The small ribosomal subunit protein bS20, here from Bacteria candidate phyla, presents helices crowded with arginine and lysine. These side chains are flexible, with charged, well-hydrated tips on hydrocarbon stems, and a binder must repay the cost of holding them still and displacing their water.

Target sequence: MPLLKSAKKALRQSVRRRTRNLTRKKAVRDVRIEIRKLVSQGKKKEAEALLPKAYKAFDKAAKRGVIKQNTAARLKSRLTKSLRTTK

Starting nanobody: QVQLQESGGGLVQPGGSLRLSCAASGTPLSDYDLGWYRQAPGKERELVASILLLGKTEYAESVEGRFTISRDNVKNTLYLQMNSLKPEDTAMYYCRDDLDDSWGQGTQVTVSS

The predicted pose of the binder on its target:
Amino acid sequence: MPLLKSAKKALRQSVRRRTRNLTRKKAVRDVRIEIRKLVSQGKKKEAEALLPKAYKAFDKAAKRGVIKQNTAARLKSRLTKSLRTTK
Amino acid sequence: QVQLQESGGGLVQPGGSLRLSCAASGTPLSDYDLGWYRQAPGKERELVASILLLGKTEYAESVEGRFTISRDNVKNTLYLQMNSLKPEDTAMYYCRDDLDDSWGQGTQVTVSS
């Protein structure tokens, strides 16, 4: 059965929503990987400077429902603790 | 993205040891914060051990000194070495990426005399 005009719009909106959610998950992973790279290079202060960016990505993902609020809070706490105890 | 499969559970006597495995496919485990969780009958799921992106490990107080989480990047596998097992360690054990809210089948660990 061919798609009606309204069904085509709903499909496009669903694809855009899914794409934004994948992008938000990627942003969370990317900032954590960037921090890991800086730490492995001995650039702890540069890694710590990225914490606000990481927090923003975690909070935005939680606000959009991509991760749970408790997950975002745990990620912030553990990332900050990990950086403070890394040489 | 990453797909995880738990294994290595079983029946063991108090004081014994087991090593759980969490095989991953898709992407390198080194890109993730990973953890082992457990759920005993009638209890809520609890975090047992985690290995964070930066390599820092964390343990629940009840297992610290007895359990060791580790990651083998060649085999792309997460491990939980469990020593000095106690009956209260009896539970279904799960591995999970911190960003996922879904759970696998788990692997049962039973410690009984």

All structures and binding outcomes here are computed, and none comes from an assay. Mutations are made in the binder, numbered sequentially rather than by an antibody scheme, and each mutant is compared with its parent, the best design so far.

The binder with L54Q is predicted to bind less avidly than its parent, the starting design. This CDR2 mutation exchanges a branched hydrocarbon for a polar amide. Neither molecule can be placed reliably on the target, so contacts cannot explain the loss.

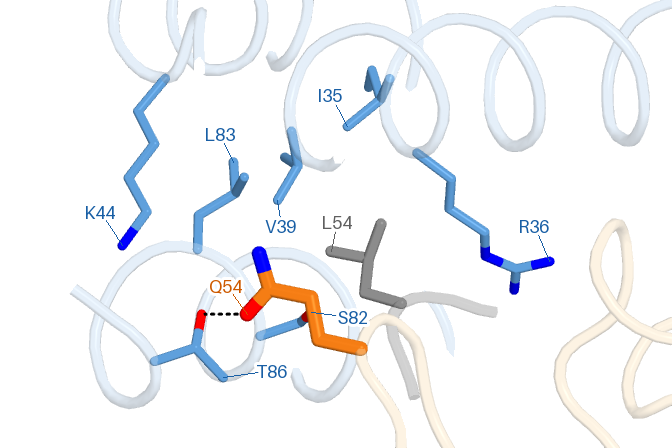
L54Q is shown with the old side chain gray, the new one orange, and target residues including Ile35, Val39 and Leu83 blue. The close-ups each come from a single predicted structure, whose polar contacts are dashed; the discussion ignores those that don't recur across predictions.

Versus the parent, the L54T mutant is predicted to be the weaker binder. Threonine is shorter and more polar than leucine. The binding geometry remains unresolved, so a preference for leucine's hydrophobic bulk is only an inference.

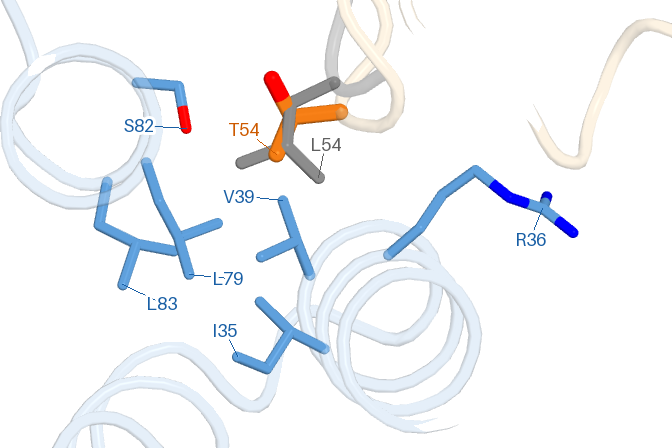
L54T is shown with target Ile35, Val39, Leu79 and Leu83.

D33W is computed to be unfavorable for binding. It replaces a small CDR1 acid with a large aromatic ring. Losing negative charge could matter against so basic a target, but neither complex is defined well enough to tell.

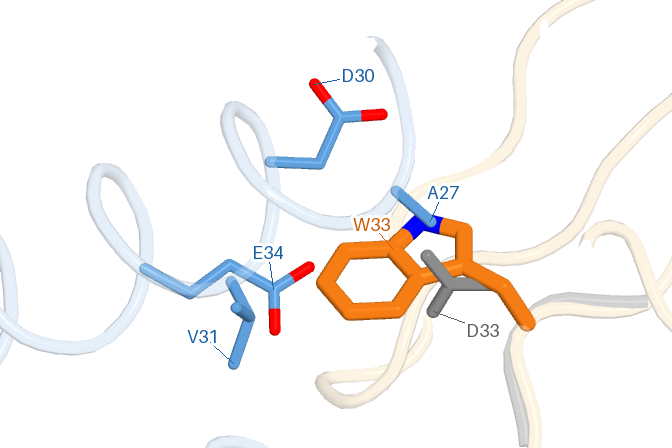
D33W is shown near target Ala27, Asp30, Val31 and Glu34, with the parent laid onto the mutant's pose.

As for L54G+D101G, this mutant is expected to bind more loosely. It removes one side chain from CDR2 and one from CDR3, which may make both loops more flexible. Again there are no dependable contacts, and the starting design remains the parent.

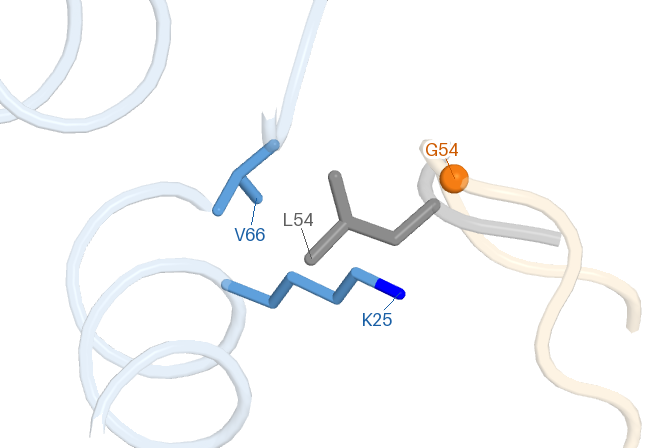
L54G is shown near target Lys25 and Val66, with the parent laid onto the mutant's pose.

With the parent as the baseline, L52Y+K56L raises predicted affinity, and a well-defined complex emerges. In CDR2, Tyr52 hydrogen-bonds to target Arg74 and rests against target Arg78, while binder Leu56 lies along target Arg78 and Lys81. Removing a positive charge beside these residues plausibly helps, although the two effects cannot be separated. Both mutations are carried forward.

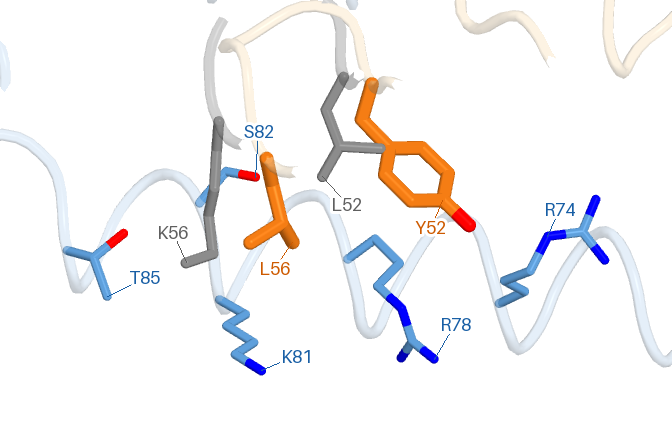
L52Y+K56L is shown with target Arg74, Arg78 and Lys81.

With L53F installed, the nanobody is predicted to be a superior binder. In CDR2, Leu53 touches target Arg32 and Arg36, whereas Phe53 meets target Arg32, Ile35 and Leu79, suggesting that the ring reaches a hydrophobic patch. Binder Asp31 gains a salt bridge to target Arg29, and binder Glu58 switches its bridge from target Arg78 to Lys81. This mutant becomes the parent.

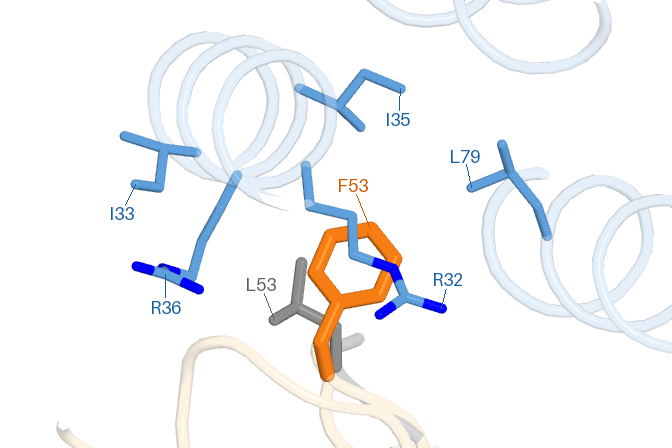
L53F is shown with target Arg32, Ile35, Arg36 and Leu79.

The binder with D31W+Y52Q is expected to bind about as avidly as the parent. In CDR1, Trp31 keeps contact with target Arg29 and Ile33 but gives up aspartate's salt bridges to target Arg29 and Arg36. Binder Gln52 trades packing against target Arg78 for a hydrogen bond to target Ser82. New backbone hydrogen bonds may help offset the losses. Neither mutation is kept.

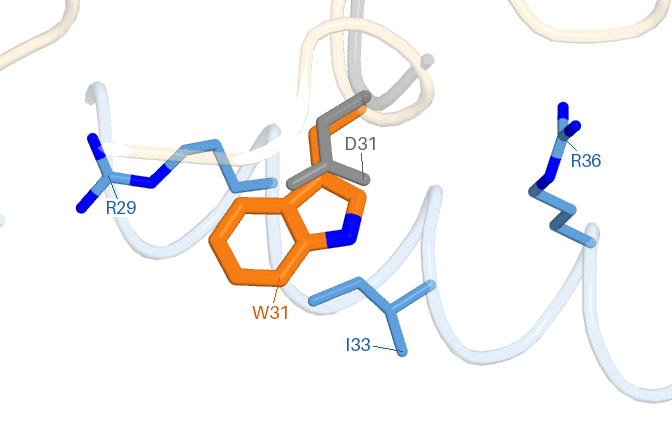
D31W is shown with target Arg29, Ile33 and Arg36.

Versus the parent, S50T+Y52N is modelled as the stronger binder. In CDR2, Ser50 only grazes target Arg78, whereas Thr50 packs against it and hydrogen-bonds to it. Binder Asn52 bonds to target Ser82. Removing the tyrosine ring may make room around target Arg78, which now also touches binder Leu56 and recovers its salt bridge to binder Glu58. Both mutations pass into the parent.

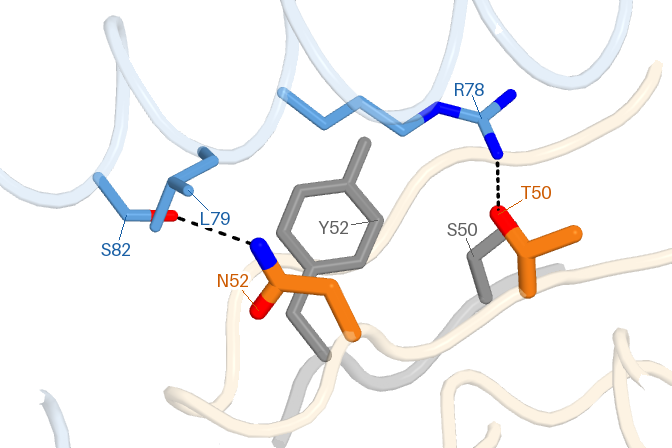
S50T+Y52N is shown with target Arg78, Leu79 and Ser82.

Y32E+F53Y is predicted to be unfavorable for binding. In CDR1, Glu32 forms a salt bridge with target Arg29, against which tyrosine had rested. Binder Tyr53 hydrogen-bonds to the backbone of target Arg32 but loses contact with target Ile35, and binder Asp98 loses its bridge to that arginine. The new polar contacts apparently fail to cover these costs.

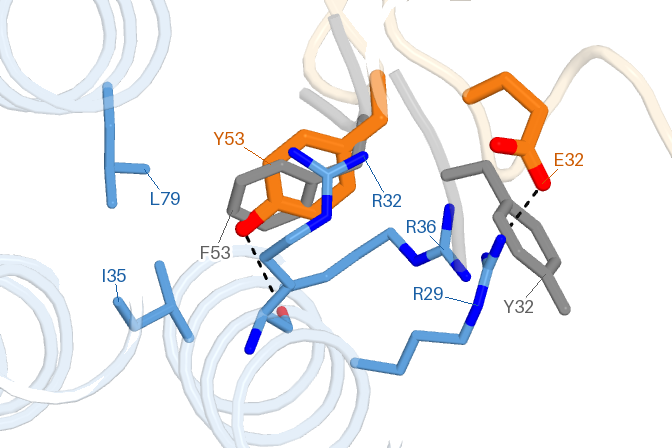
Y32E+F53Y is shown with target Arg29, Arg32, Ile35 and Leu79.

In the case of D31I+F53L, the computed binding is far looser. Binder Ile31 still touches target Ile33 but cannot form the salt bridges to target Arg29 and Arg36. Binder Leu53 no longer reaches target Ile35 and Leu79. Lost charge pairing and lost hydrophobic contact probably both contribute.

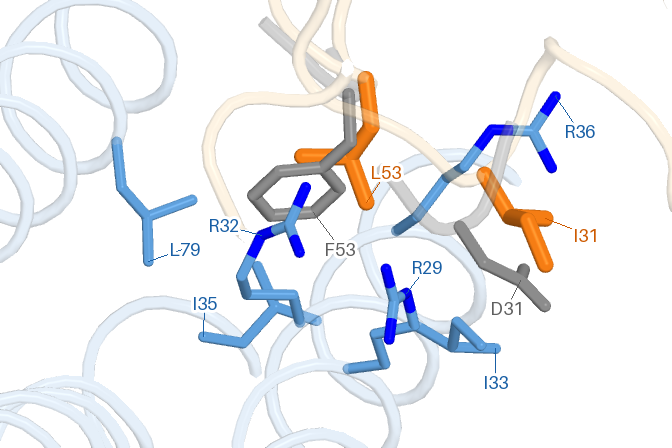
D31I+F53L is shown with target Arg29, Ile33, Ile35, Arg36 and Leu79.

Relative to the parent, L56R+L99A sharply lowers predicted affinity. Binder Arg56 loses contact with target Arg78 and puts a positive charge beside target Lys81. In CDR3, Leu99 lies against target Lys25 and Val28, with a backbone hydrogen bond to the lysine, whereas Ala99 merely brushes target Val66, Ile67 and Thr71. Either mutation could be responsible.

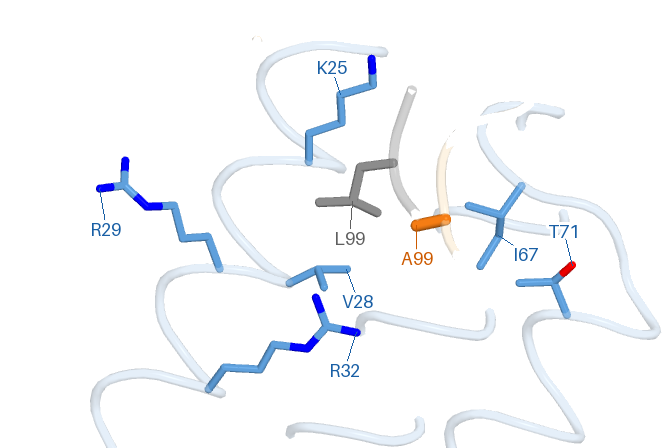
L99A is shown with target Lys25, Val28, Ile67 and Thr71.

With D33I+N52L installed, the nanobody is expected to be a far inferior binder. The parent's Asp33 forms a salt bridge with target Arg32 and touches target Leu75, while its Asn52 hydrogen-bonds to target Ser82. Hydrocarbon side chains can make neither polar interaction, and the mutant has no clear binding geometry.

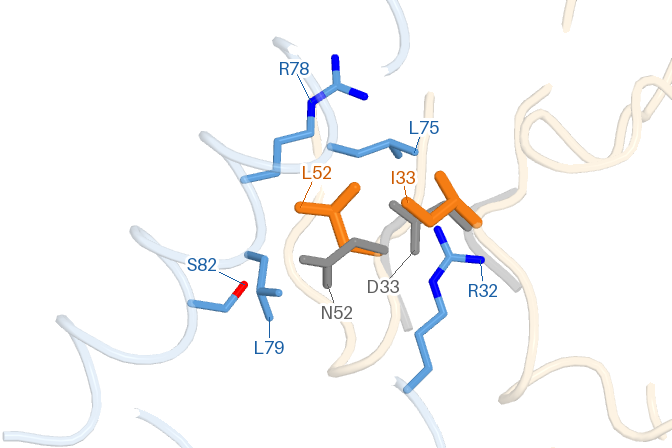
D33I+N52L is laid onto the parent's pose beside target Arg32, Leu75 and Ser82.

The binder with D33E+L54D is predicted to bind far less avidly than the parent. Binder Glu33 keeps its charge but is one methylene longer, and binder Asp54 replaces a leucine that lies against target Arg36, Ser82 and Leu83. No reliable complex results, suggesting that extra negative charge cannot substitute for fit.

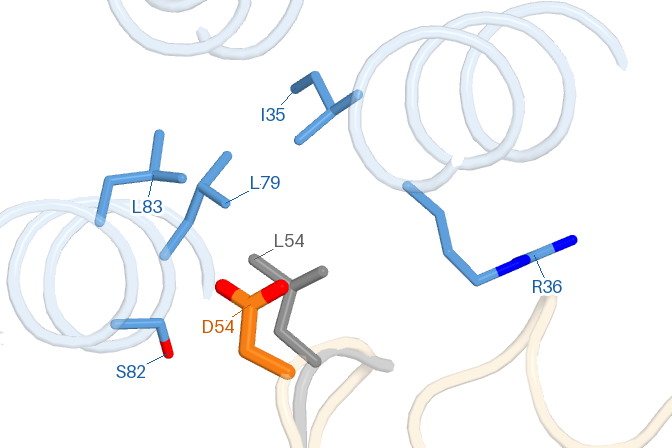
L54D is laid onto the parent's pose beside target Arg36, Ser82 and Leu83.

Versus the parent, D33S is computed to be much the weaker binder. Serine makes only glancing contact with target Arg32, forfeiting both the salt bridge and the packing against target Leu75. Binder Asp31 also loses its backbone hydrogen bond to that arginine. This single mutation isolates the value of binder Asp33, which probably holds the arginine in position.

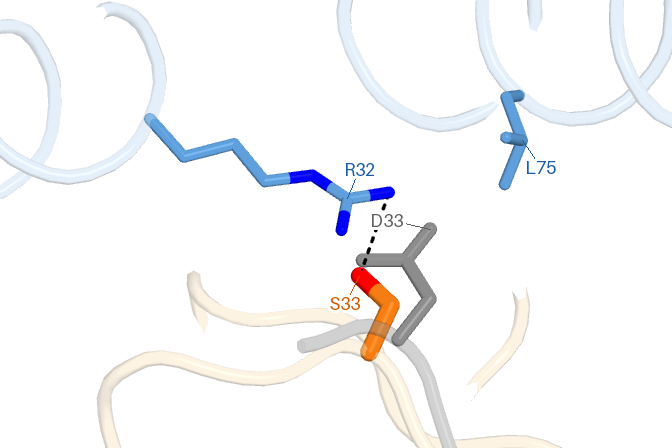
D33S is shown with target Arg32 and Leu75.

E58M+D98N is predicted to be strongly unfavorable for binding. In CDR2, Met58 still lies against target Arg78 but cannot pair with its charge. In CDR3, Asn98 touches target Leu75 instead of bridging to target Arg32. Packing apparently cannot replace these two salt bridges, though their separate worth is unknown.

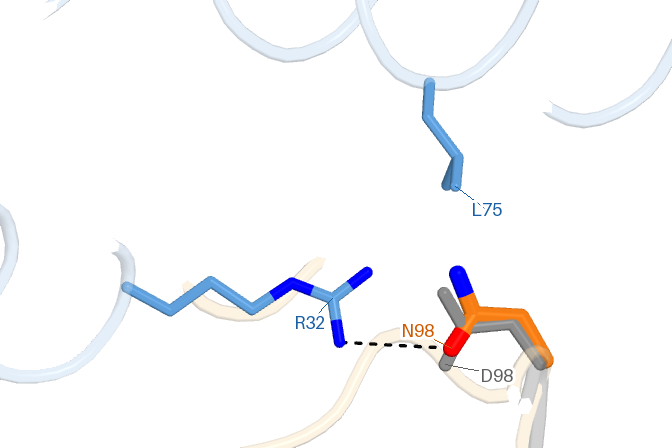
D98N is shown with target Arg32 and Leu75.

As for N52D+L54I, this mutant is modelled to bind far more loosely. Binder Asp52 lacks the amide donor that may serve target Ser82, and binder Ile54 branches closer to the backbone than the leucine that meets target Leu83. Both mutations look conservative, but the complex is too uncertain to reveal the cause.

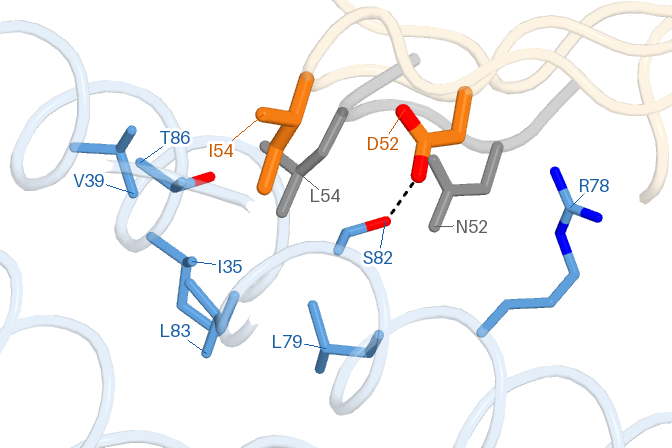
N52D+L54I is shown with target Ile35, Arg78, Ser82 and Leu83.

With the parent as the baseline, D33N+N52G greatly lowers predicted affinity. Binder Asn33 has roughly aspartate's shape without the charge that pairs with target Arg32, and binder Gly52 has no side chain to offer target Ser82. The mutant cannot be placed reliably, so these explanations rest on the parent's contacts.

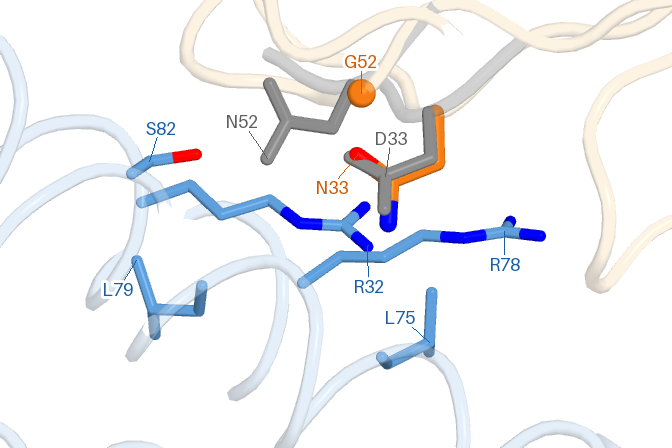
D33N+N52G is laid onto the parent's pose beside target Arg32, Leu75 and Ser82.

The best design overall carries S50T+L52N+L53F+K56L. It is predicted to bind far better than the starting nanobody, through a confidently modelled interface.

Final sequence: QVQLQESGGGLVQPGGSLRLSCAASGTPLSDYDLGWYRQAPGKERELVATINFLGLTEYAESVEGRFTISRDNVKNTLYLQMNSLKPEDTAMYYCRDDLDDSWGQGTQVTVSS

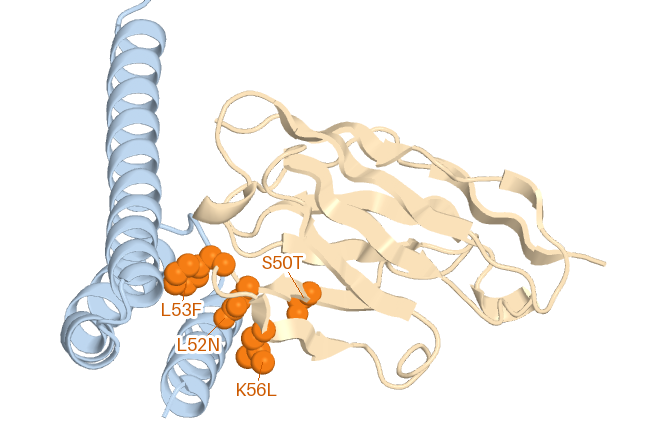
The final complex is shown with the target pale blue, the binder pale orange, and side chains that differ from the start as orange spheres.

Against this target, the predictions favor acids placed to meet particular arginines. Binder Asp31 pairs with target Arg29 and Arg36, binder Asp33 and Asp98 with target Arg32, and binder Glu58 with target Arg78. Small polar side chains complete the network, with binder Thr50 bonding to target Arg78 and binder Asn52 to target Ser82.

Between these charges, the predictions favor hydrophobic packing: binder Phe53 against target Ile35 and Leu79, and binder Leu54, Leu56 and Leu99 against target Leu83, Lys81 and Val28, respectively. Single mutations support Asp33, Phe53 and, in the starting background, Leu54, while the other binder preferences come from paired mutations. The changes to avoid appear to be neutralizing the bridging acids, putting positive charge at binder position 56, and making the hydrophobic side chains smaller or more polar, even when that adds negative charge.